The target is the transcriptional regulator MntR from Bacillota.

Target sequence: MTINESVENYLETILILSQKSPIVRSIDIATELNFKKSSVSVAMKNLREKEYITMTNEGYIHLTEAGQKIANMVYEKHTFLSGWLENLGVNDKTAAEDACRIEHVISNESFEAIKKYVNKNTRNINL

Starting minibinder sequence: SITPEDYREDAREERRLARELRRLNRLLDRLPEGSPEAEAAGAELTETFYKERYLKRYLRKHA

Backbone model:
Amino acid sequence: MTINESVENYLETILILSQKSPIVRSIDIATELNFKKSSVSVAMKNLREKEYITMTNEGYIHLTEAGQKIANMVYEKHTFLSGWLENLGVNDKTAAEDACRIEHVISNESFEAIKKYVNKNTRNINL
Amino acid sequence: SITPEDYREDAREERRLARELRRLNRLLDRLPEGSPEAEAAGAELTETFYKERYLKRYLRKHA
């Protein structure tokens, strides 16, 4: 799998861009990811066929409920893992870099287990 | 927390990585699918992608 074909990276990127602007187009995604417009256009066709996005006649991209669920999950993995690594004493740049790598390779099962463990122990410390 | 000098240095590196990503994408288009050269460029693209993505997110957090 080539990184410019990653469903997770595209859906997460659409989510992030939609937080900053009401309009997201293929060119905005290509600019954000530094991919060719042609590669992004192919990826958007595939996401549309999978019903993860819709596209208006003007080419405006919106996440479906299914696409939003995936994007939110990847975004949560990033935010949680980055914060957790910082709490363990990892500097914030290293934590951000490692979180970006881990969020796409860690299984949901392992992520949920880490989250459960961390939340249990953090709550006990902060009381 | 980040100094203006560190921010500018990181921003310069992010722009360099972004240019490298665009170069690697164009290189992959020219290489035969499945060739050793395409696989090496694909691996380099993946590494460069994550370096650029984290740095871009980091800079936006501290902008």
């Amino acid at each position: 799998m080539t990184i410019n074909e990653s469903v997770e990276n595209y859906l997460e990127t659409i989510l992030i861009l939609s937080q900053k602007s009401p309009i997201v187009r293929s060119i905005d995604i290509a600019t954000e990811l530094n991919f060719k417009k042609s590669s992004v256009s192919v990826a958007m066709k595939n996401l549309r066929e999978k019903e993860y996005i819709t596209m208006t006649n003007e080419g405006y991209i919106h996440l479906t409920e299914a696409g939003q669920k995936i994007a939110n999950m990847v975004y949560e993995k990033h935010t949680f893992l980055s914060g957790w690594l910082e709490n363990l004493g990892v500097n914030d740049k290293t934590a951000a870099e490692d979180a970006c790598r881990i969020e796409h390779v860690i299984s949901n099962e392992s992520f949920e287990a880490i989250k459960k463990y961390v939340n249990k122990n953090t709550r006990n410390i902060n009381l | 927390s980040i100094t203006p000098e560190d921010y500018r240095e990181d921003a310069r590196e992010e722009r360099r990585l972004a240019r490298e990503l665009r170069r690697l994408n164009r290189l992959l288009d020219r290489l035969p699918e499945g060739s050793p050269e395409a696989e090496a460029a694909g691996a380099e693209l993946t590494e460069t992608f994550y370096k650029e993505r984290y740095l871009k997110r980091y800079l936006r957090k501290h902008a």

All structures and effects on binding described here are computational predictions, not measurements.

The first variant is T46S/R53S, in the binder's second helix. T46 only grazes target I3, while R53 forms a salt bridge with target E12 and a hydrogen bond to T13. When T46S/R53S is introduced, the predicted complex is far weaker. The binder can no longer be placed reliably, so there are no new contacts to read. Losing arginine's charge and reach is a plausible cause, though T46S may contribute.

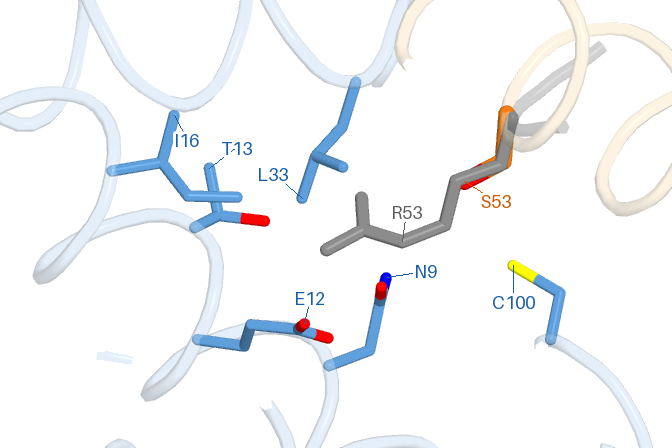
R53S near target N9, E12, T13, I16, L33 and C100, with the old side chain gray, the new one orange and target residues blue. In every panel, a dashed line is a polar contact in that particular model; the text goes by what most predictions agree on, which may be fewer bonds.

E47D/R57F also changes the second helix of the starting design. E47 pairs with target R101, and R57 forms salt bridges with target E12 and E103, hydrogen-bonds to H78 and lies against H78 and C100. With these mutations, the modelled binder appears to bind about as tightly, and neither is kept. D47 retains the salt bridge, F57 rests on target I16, and binder T46, F49 and Y50 gain contacts near the target's N terminus. These gains may offset the lost polar interactions.

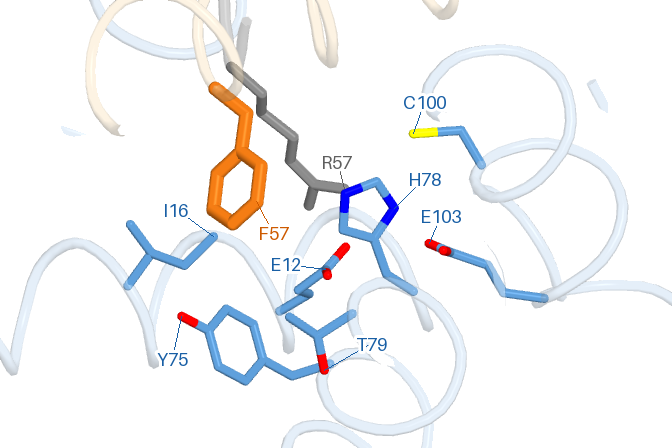
R57F among target E12, I16, Y75, H78, T79, C100 and E103.

Y50L replaces a second-helix tyrosine that sits against target I3, C100 and H104. With Y50L, the binder is expected to bind far less avidly than the starting design. No dependable bound arrangement emerges. Leucine is hydrophobic too, so the site probably needs something more particular to tyrosine, such as its broad ring or its hydroxyl.

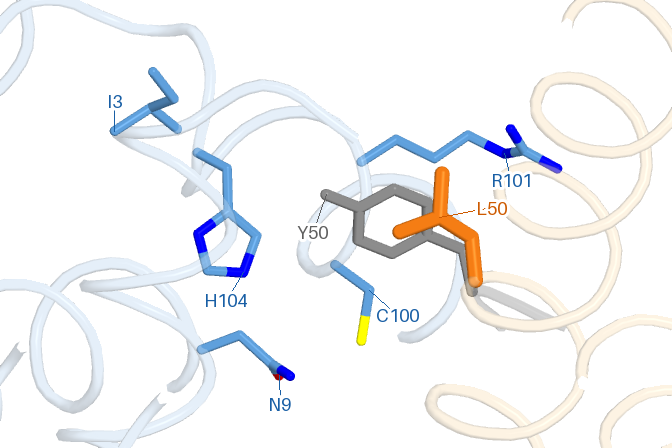
Y50L beside target I3, N9, C100, R101 and H104.

L21I/G42E alters both helices. L21, in the first, touches target N34, while G42, in the second, has no consistent partner. Predicted affinity goes up sharply, and this becomes the best design so far, on which the next variant is built. I21 contacts target F35 as well as N34, and E42 reaches target T2, although binder N25 loses its hydrogen bond to the N34 backbone and binder D29 its packing against target K36. Broader contact with these target loops may explain the gain, but neither mutation can be credited alone.

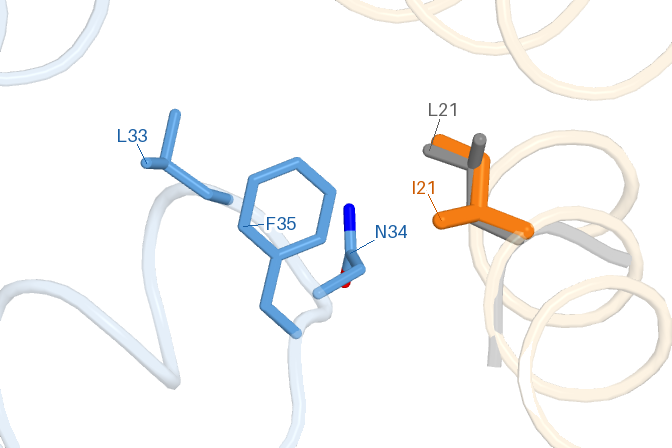
L21I next to target L33, N34 and F35.

E47D/R57F is now made on the L21I/G42E background, where E47 pairs with target R101 and R57 with target E12 and E103. On this prediction, the mutations would leave binding about the same as in the best design so far. D47 holds its salt bridge and F57 again settles on target I16, suggesting that nonpolar packing can stand in for charge pairing at position 57.

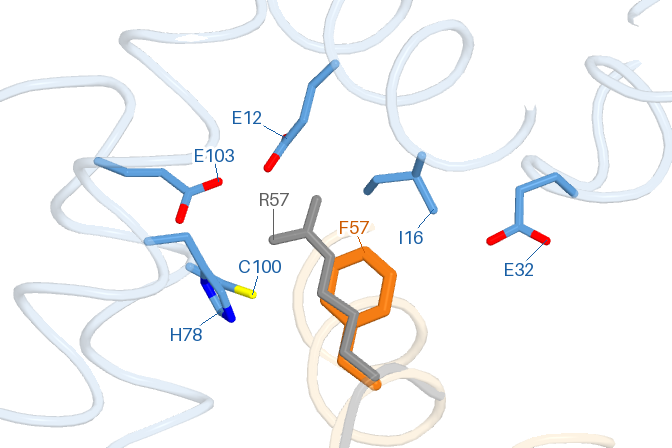
R57F with target E12, I16, E32, H78, C100 and E103.

E52H changes a second-helix glutamate that hydrogen-bonds to target N34. Upon this mutation, the complex is predicted to form far less readily. H52 only brushes target E32 and N34. Its rigid ring probably cannot put a hydrogen-bonding atom where the glutamate did.

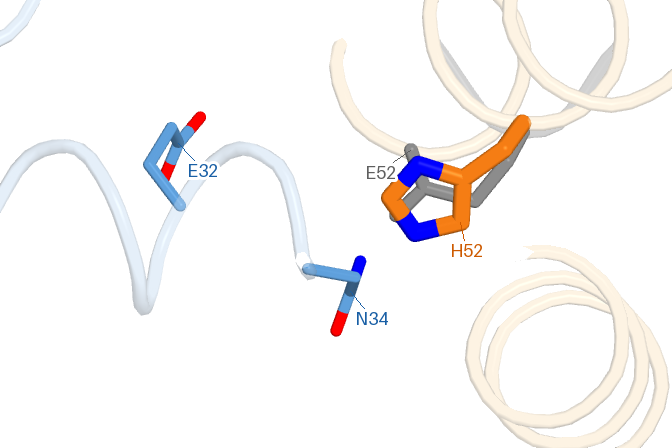
E52H facing target E32 and N34.

In D29M/H62W, the original first-helix D29 forms a salt bridge with target K36, and H62, near the binder's C terminus, hardly meets target D92. When the pair is introduced, the computed complex is about as tight as before. M29 and W62 make only glancing contact with those same partners. The salt bridge to K36 therefore seems dispensable, and the larger ring finds little to engage.

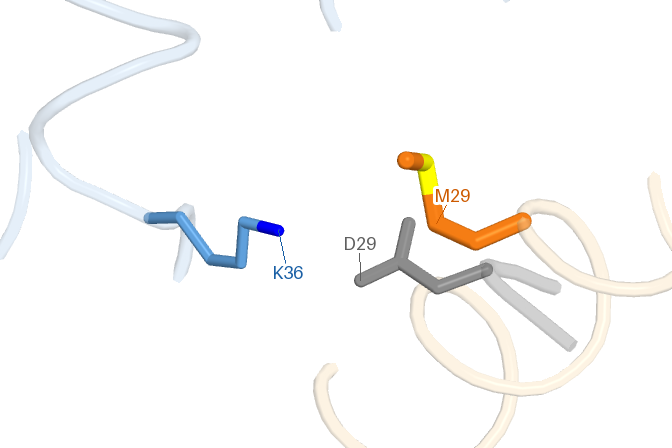
D29M beside target K36.

E47W/R60K changes charged residues of the second helix. E47 pairs with target R101, while R60 pairs with target E32 and lies near the like-charged K20. With E47W/R60K, the modelled binder appears to bind far less tightly. W47 scarcely reaches R101, K60 keeps the arginine's neighbors, and binder Y54 gains a hydrogen bond to the backbone of target K93. The lost salt bridge at position 47 is the likelier cause, but R60K is not tested alone.

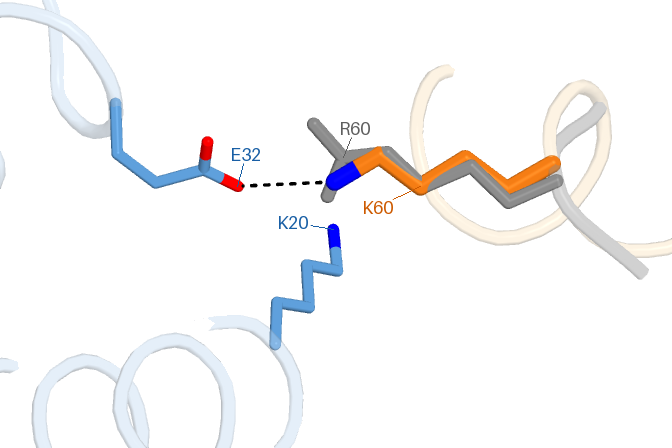
R60K with target K20 and E32.

E47D by itself shortens the acidic side chain that pairs with target R101. With E47D, the binder is expected to bind much as before. Aspartate preserves the salt bridge, which suggests that the flexible arginine can accommodate either length of acid.

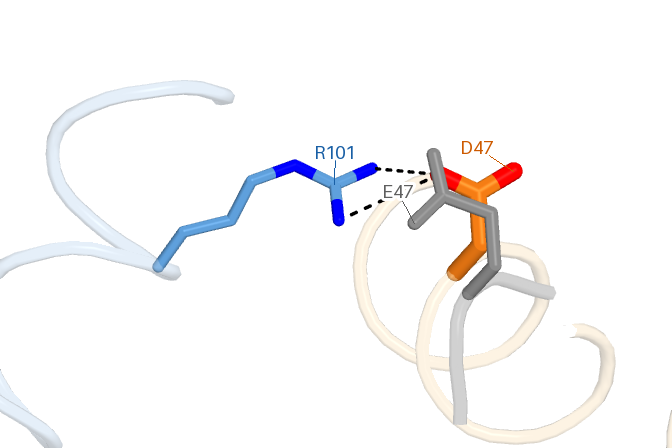
E47D opposite target R101.

K56E reverses the charge of a second-helix lysine that lies against target E32, forming a salt bridge to its side chain and a hydrogen bond to its backbone. Predicted affinity goes down. E56 puts a negative charge beside E32, and binder R53 switches to E32, abandoning target E12 and T13. Binder E52 also loses its bond to target N34. Local repulsion thus seems to disturb the surrounding polar network.

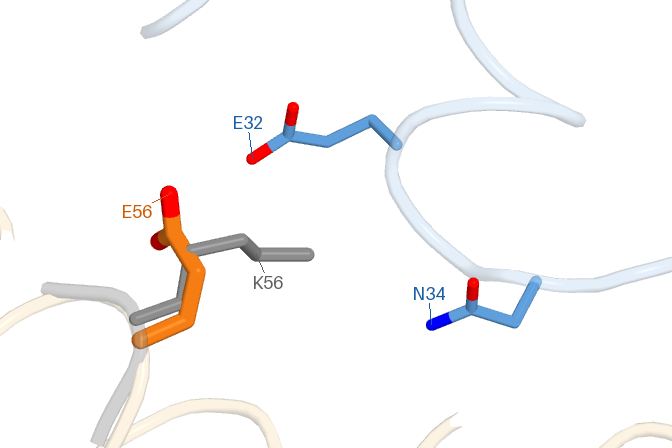
K56E near target E32 and N34.

F49W enlarges a second-helix ring nestled among target I3, N9, L33 and F35. On this prediction, F49W would make binding far weaker. W49 keeps those neighbors and adds a hydrogen bond to the L33 backbone, but binder N25 and Y50 lose hydrogen bonds to target N4 and N9, and binder Y54 leaves target A96. The bulkier ring may fit only by shifting the rest of the binder.

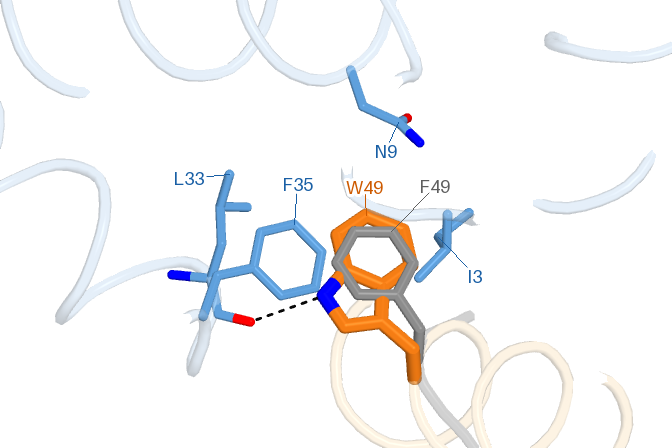
F49W among target I3, N9, L33 and F35.

K56R keeps the positive charge of the lysine that engages the side chain and backbone of target E32. Upon K56R, the complex is predicted to form far less readily. R56 makes the same kinds of contact, and binder R53 gains a hydrogen bond to target N9. The contacts do not explain this result.

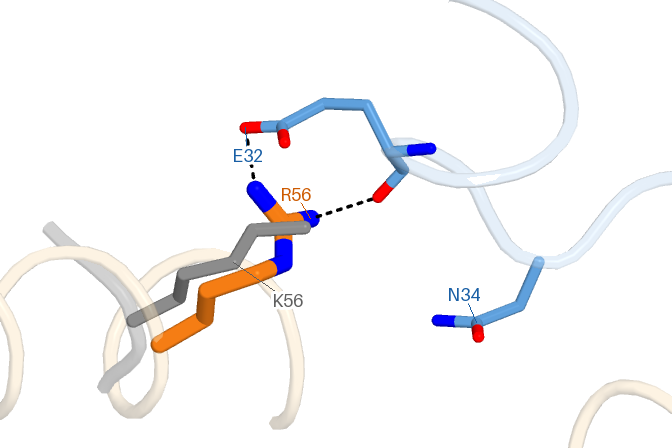
K56R near target E32 and N34.

L45Q puts a polar amide in place of a second-helix leucine that leans on target I3. When L45Q is introduced, the modelled complex is weaker. Q45 has no lasting contact, binder F49 also leaves I3, and binder E42 leaves target T2. Binder T46 and F49 now meet target M1, and binder N25 trades target N4 for the N34 backbone. Leucine probably helps hold together a hydrophobic cluster around I3.

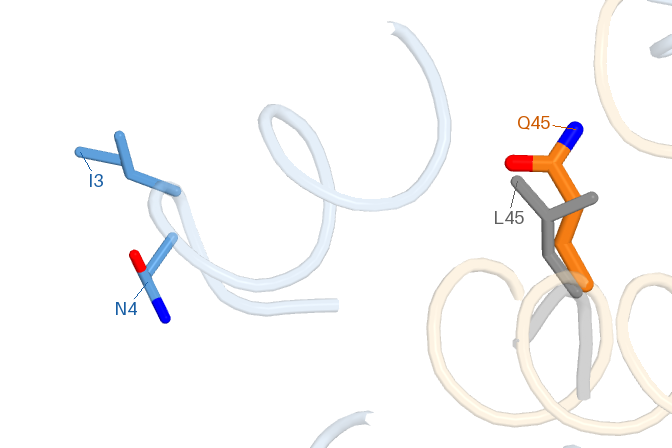
L45Q beside target I3 and N4.

E52N swaps the glutamate that hydrogen-bonds to target N34 for a shorter, neutral amide. With E52N, the binder appears in the prediction to bind about as tightly. N52 keeps that bond and binder A18 gains contact with N34, though binder K56 loses its packing and salt bridge with target E32. Taken with E52H, this suggests that position 52 depends more on the hydrogen bond than on charge.

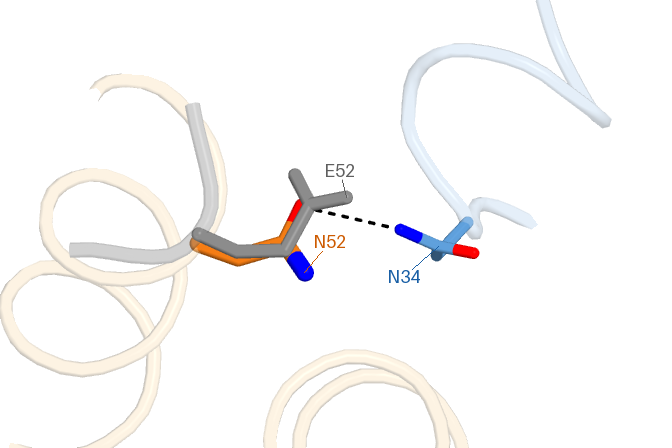
E52N facing target N34.

E47Q/R53F neutralizes both E47, the partner of target R101, and R53, the partner of target E12 and T13. With these mutations, the binder is expected to bind less avidly. Q47 has no stable contact, F53 lies against target E12 and L33 without the arginine's polar bonds, and binder N25 loses its hydrogen bond to target N4. Either lost salt bridge could be responsible. The ring's packing may soften a loss that serine at 53 could not, although the two variants differ elsewhere too.

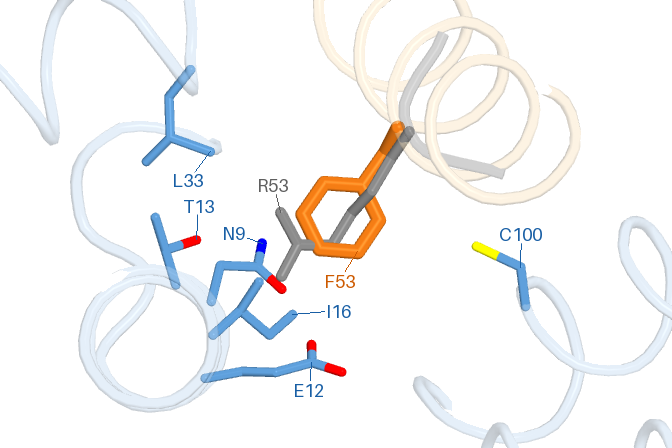
R53F among target N9, E12, T13, I16, L33 and C100.

D10Q changes a first-helix aspartate that forms a salt bridge with target K93. Predicted affinity stays about the same. Q10 hydrogen-bonds to the same lysine, so a neutral polar partner seems sufficient here.

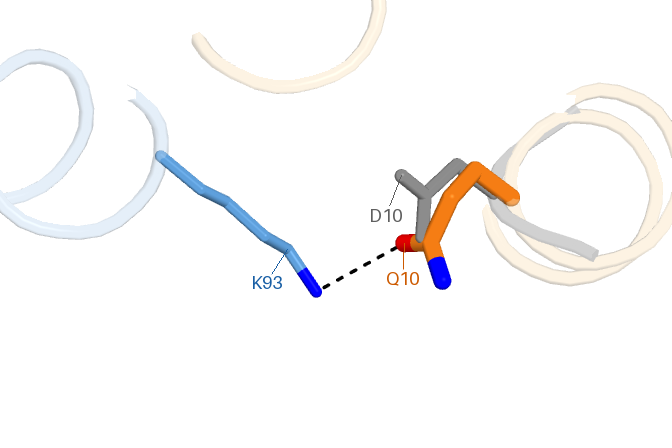
D10Q opposite target K93.

Y54G removes a second-helix side chain that covers target A96, E97 and C100 and hydrogen-bonds to E97. On this prediction, Y54G would make binding stronger, and it joins L21I/G42E in the best design so far. G54 makes little contact itself, but binder D10, Y50 and K51 gain packing against target K93, R101 and E97, respectively. Glycine usually costs a helix some stability, yet removing the bulky ring may let its neighbors settle closer to the target.

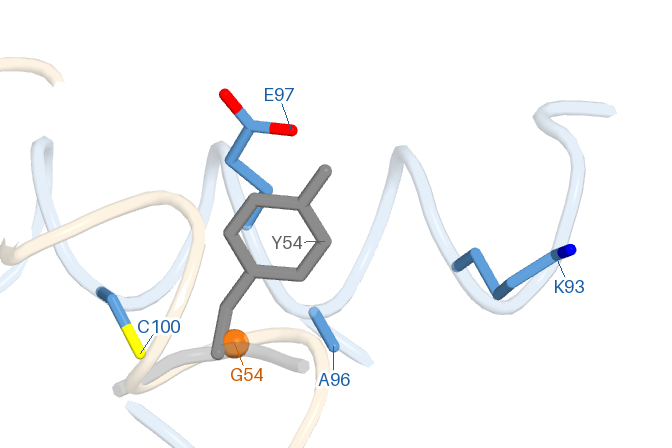
Y54G with target K93, A96, E97 and C100.

R57F/Y58F is built on L21I/G42E/Y54G. Here R57 pairs with target E12 and E103 and both touches and hydrogen-bonds to H78, while Y58 rests on target D92 and K93. Upon these mutations, the complex is predicted to form about as readily. F57 lies against target I16, H78 and C100, and F58 keeps the tyrosine's contacts. Packing again seems to compensate at position 57, and the hydroxyl at 58 appears unnecessary.

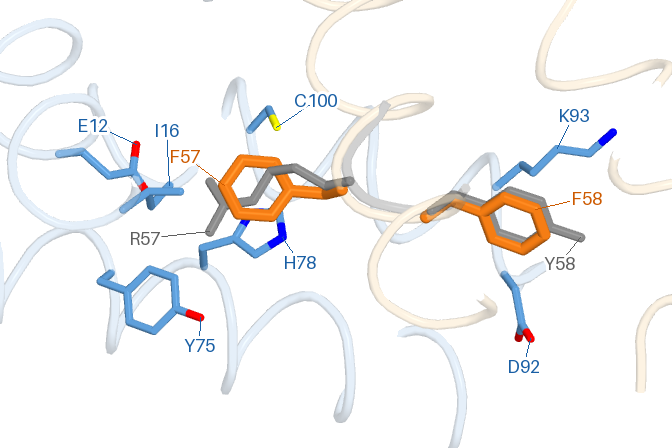
R57F/Y58F with target E12, I16, Y75, H78, D92, K93 and C100.

D10E/G54R lengthens D10, which packs and pairs with target K93, and puts a long side chain at G54, which only skims target A96, E97 and C100. When D10E/G54R is introduced, the computed complex is weaker. E10 keeps the salt bridge but not the packing, and R54 lies against target E97, C100 and the like-charged R101. Binder E47 loses its salt bridge to R101 and binder Y50 leaves C100, though binder H62 gains a hydrogen bond to target D92. Crowding and repulsion at position 54 are plausible causes, but D10E may share the responsibility.

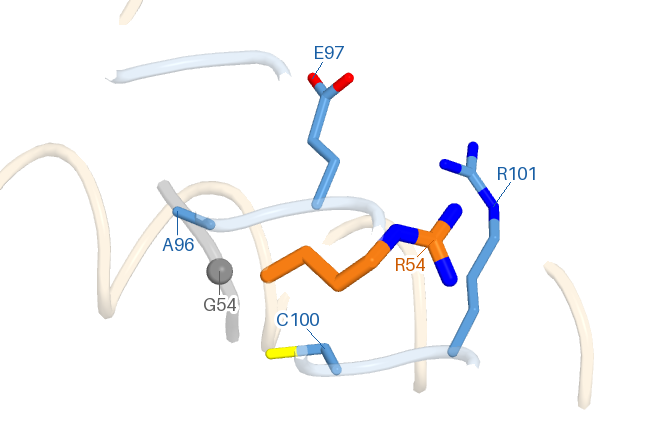
G54R near target A96, E97, C100 and R101.

The best design overall is L21I/G42E/Y54G, which is predicted to bind far better than the starting design and has a confidently modelled interface.

Final sequence: SITPEDYREDAREERRLAREIRRLNRLLDRLPEGSPEAEAAEAELTETFYKERGLKRYLRKHA

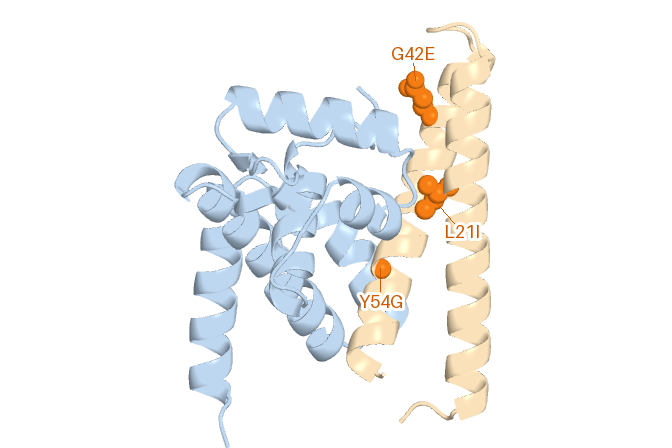
The whole final complex, with the target pale blue, the binder pale orange and the changes L21I, G42E and Y54G as orange spheres.

Against MntR, the predictions favor an interface carried mainly by the binder's second helix. Its nonpolar center is L45, F49 and Y50, gathered around target I3, with F49 extending to target L33 and F35 and Y50 to target C100 and H104. Around that center they favor arginine at 53 for target E12 and T13, lysine at 56 for target E32, glutamate or asparagine at 52 for target N34, and either acid at 47 for target R101. The evidence that 47 and 53 need their charges comes only from paired mutations. Isoleucine at 21 and glutamate at 42 are favored together against the target's loops, as is glycine at 54, probably for the room it leaves.

Binder positions 10, 29, 57, 58 and 62 look more tolerant, with 57 accepting either charge pairing or aromatic packing. The changes to avoid, on these predictions, are a polar glutamine at 45, the larger tryptophan at 49, leucine at 50, histidine at 52, either glutamate or arginine at 56, and probably a bulky or positive side chain at 54.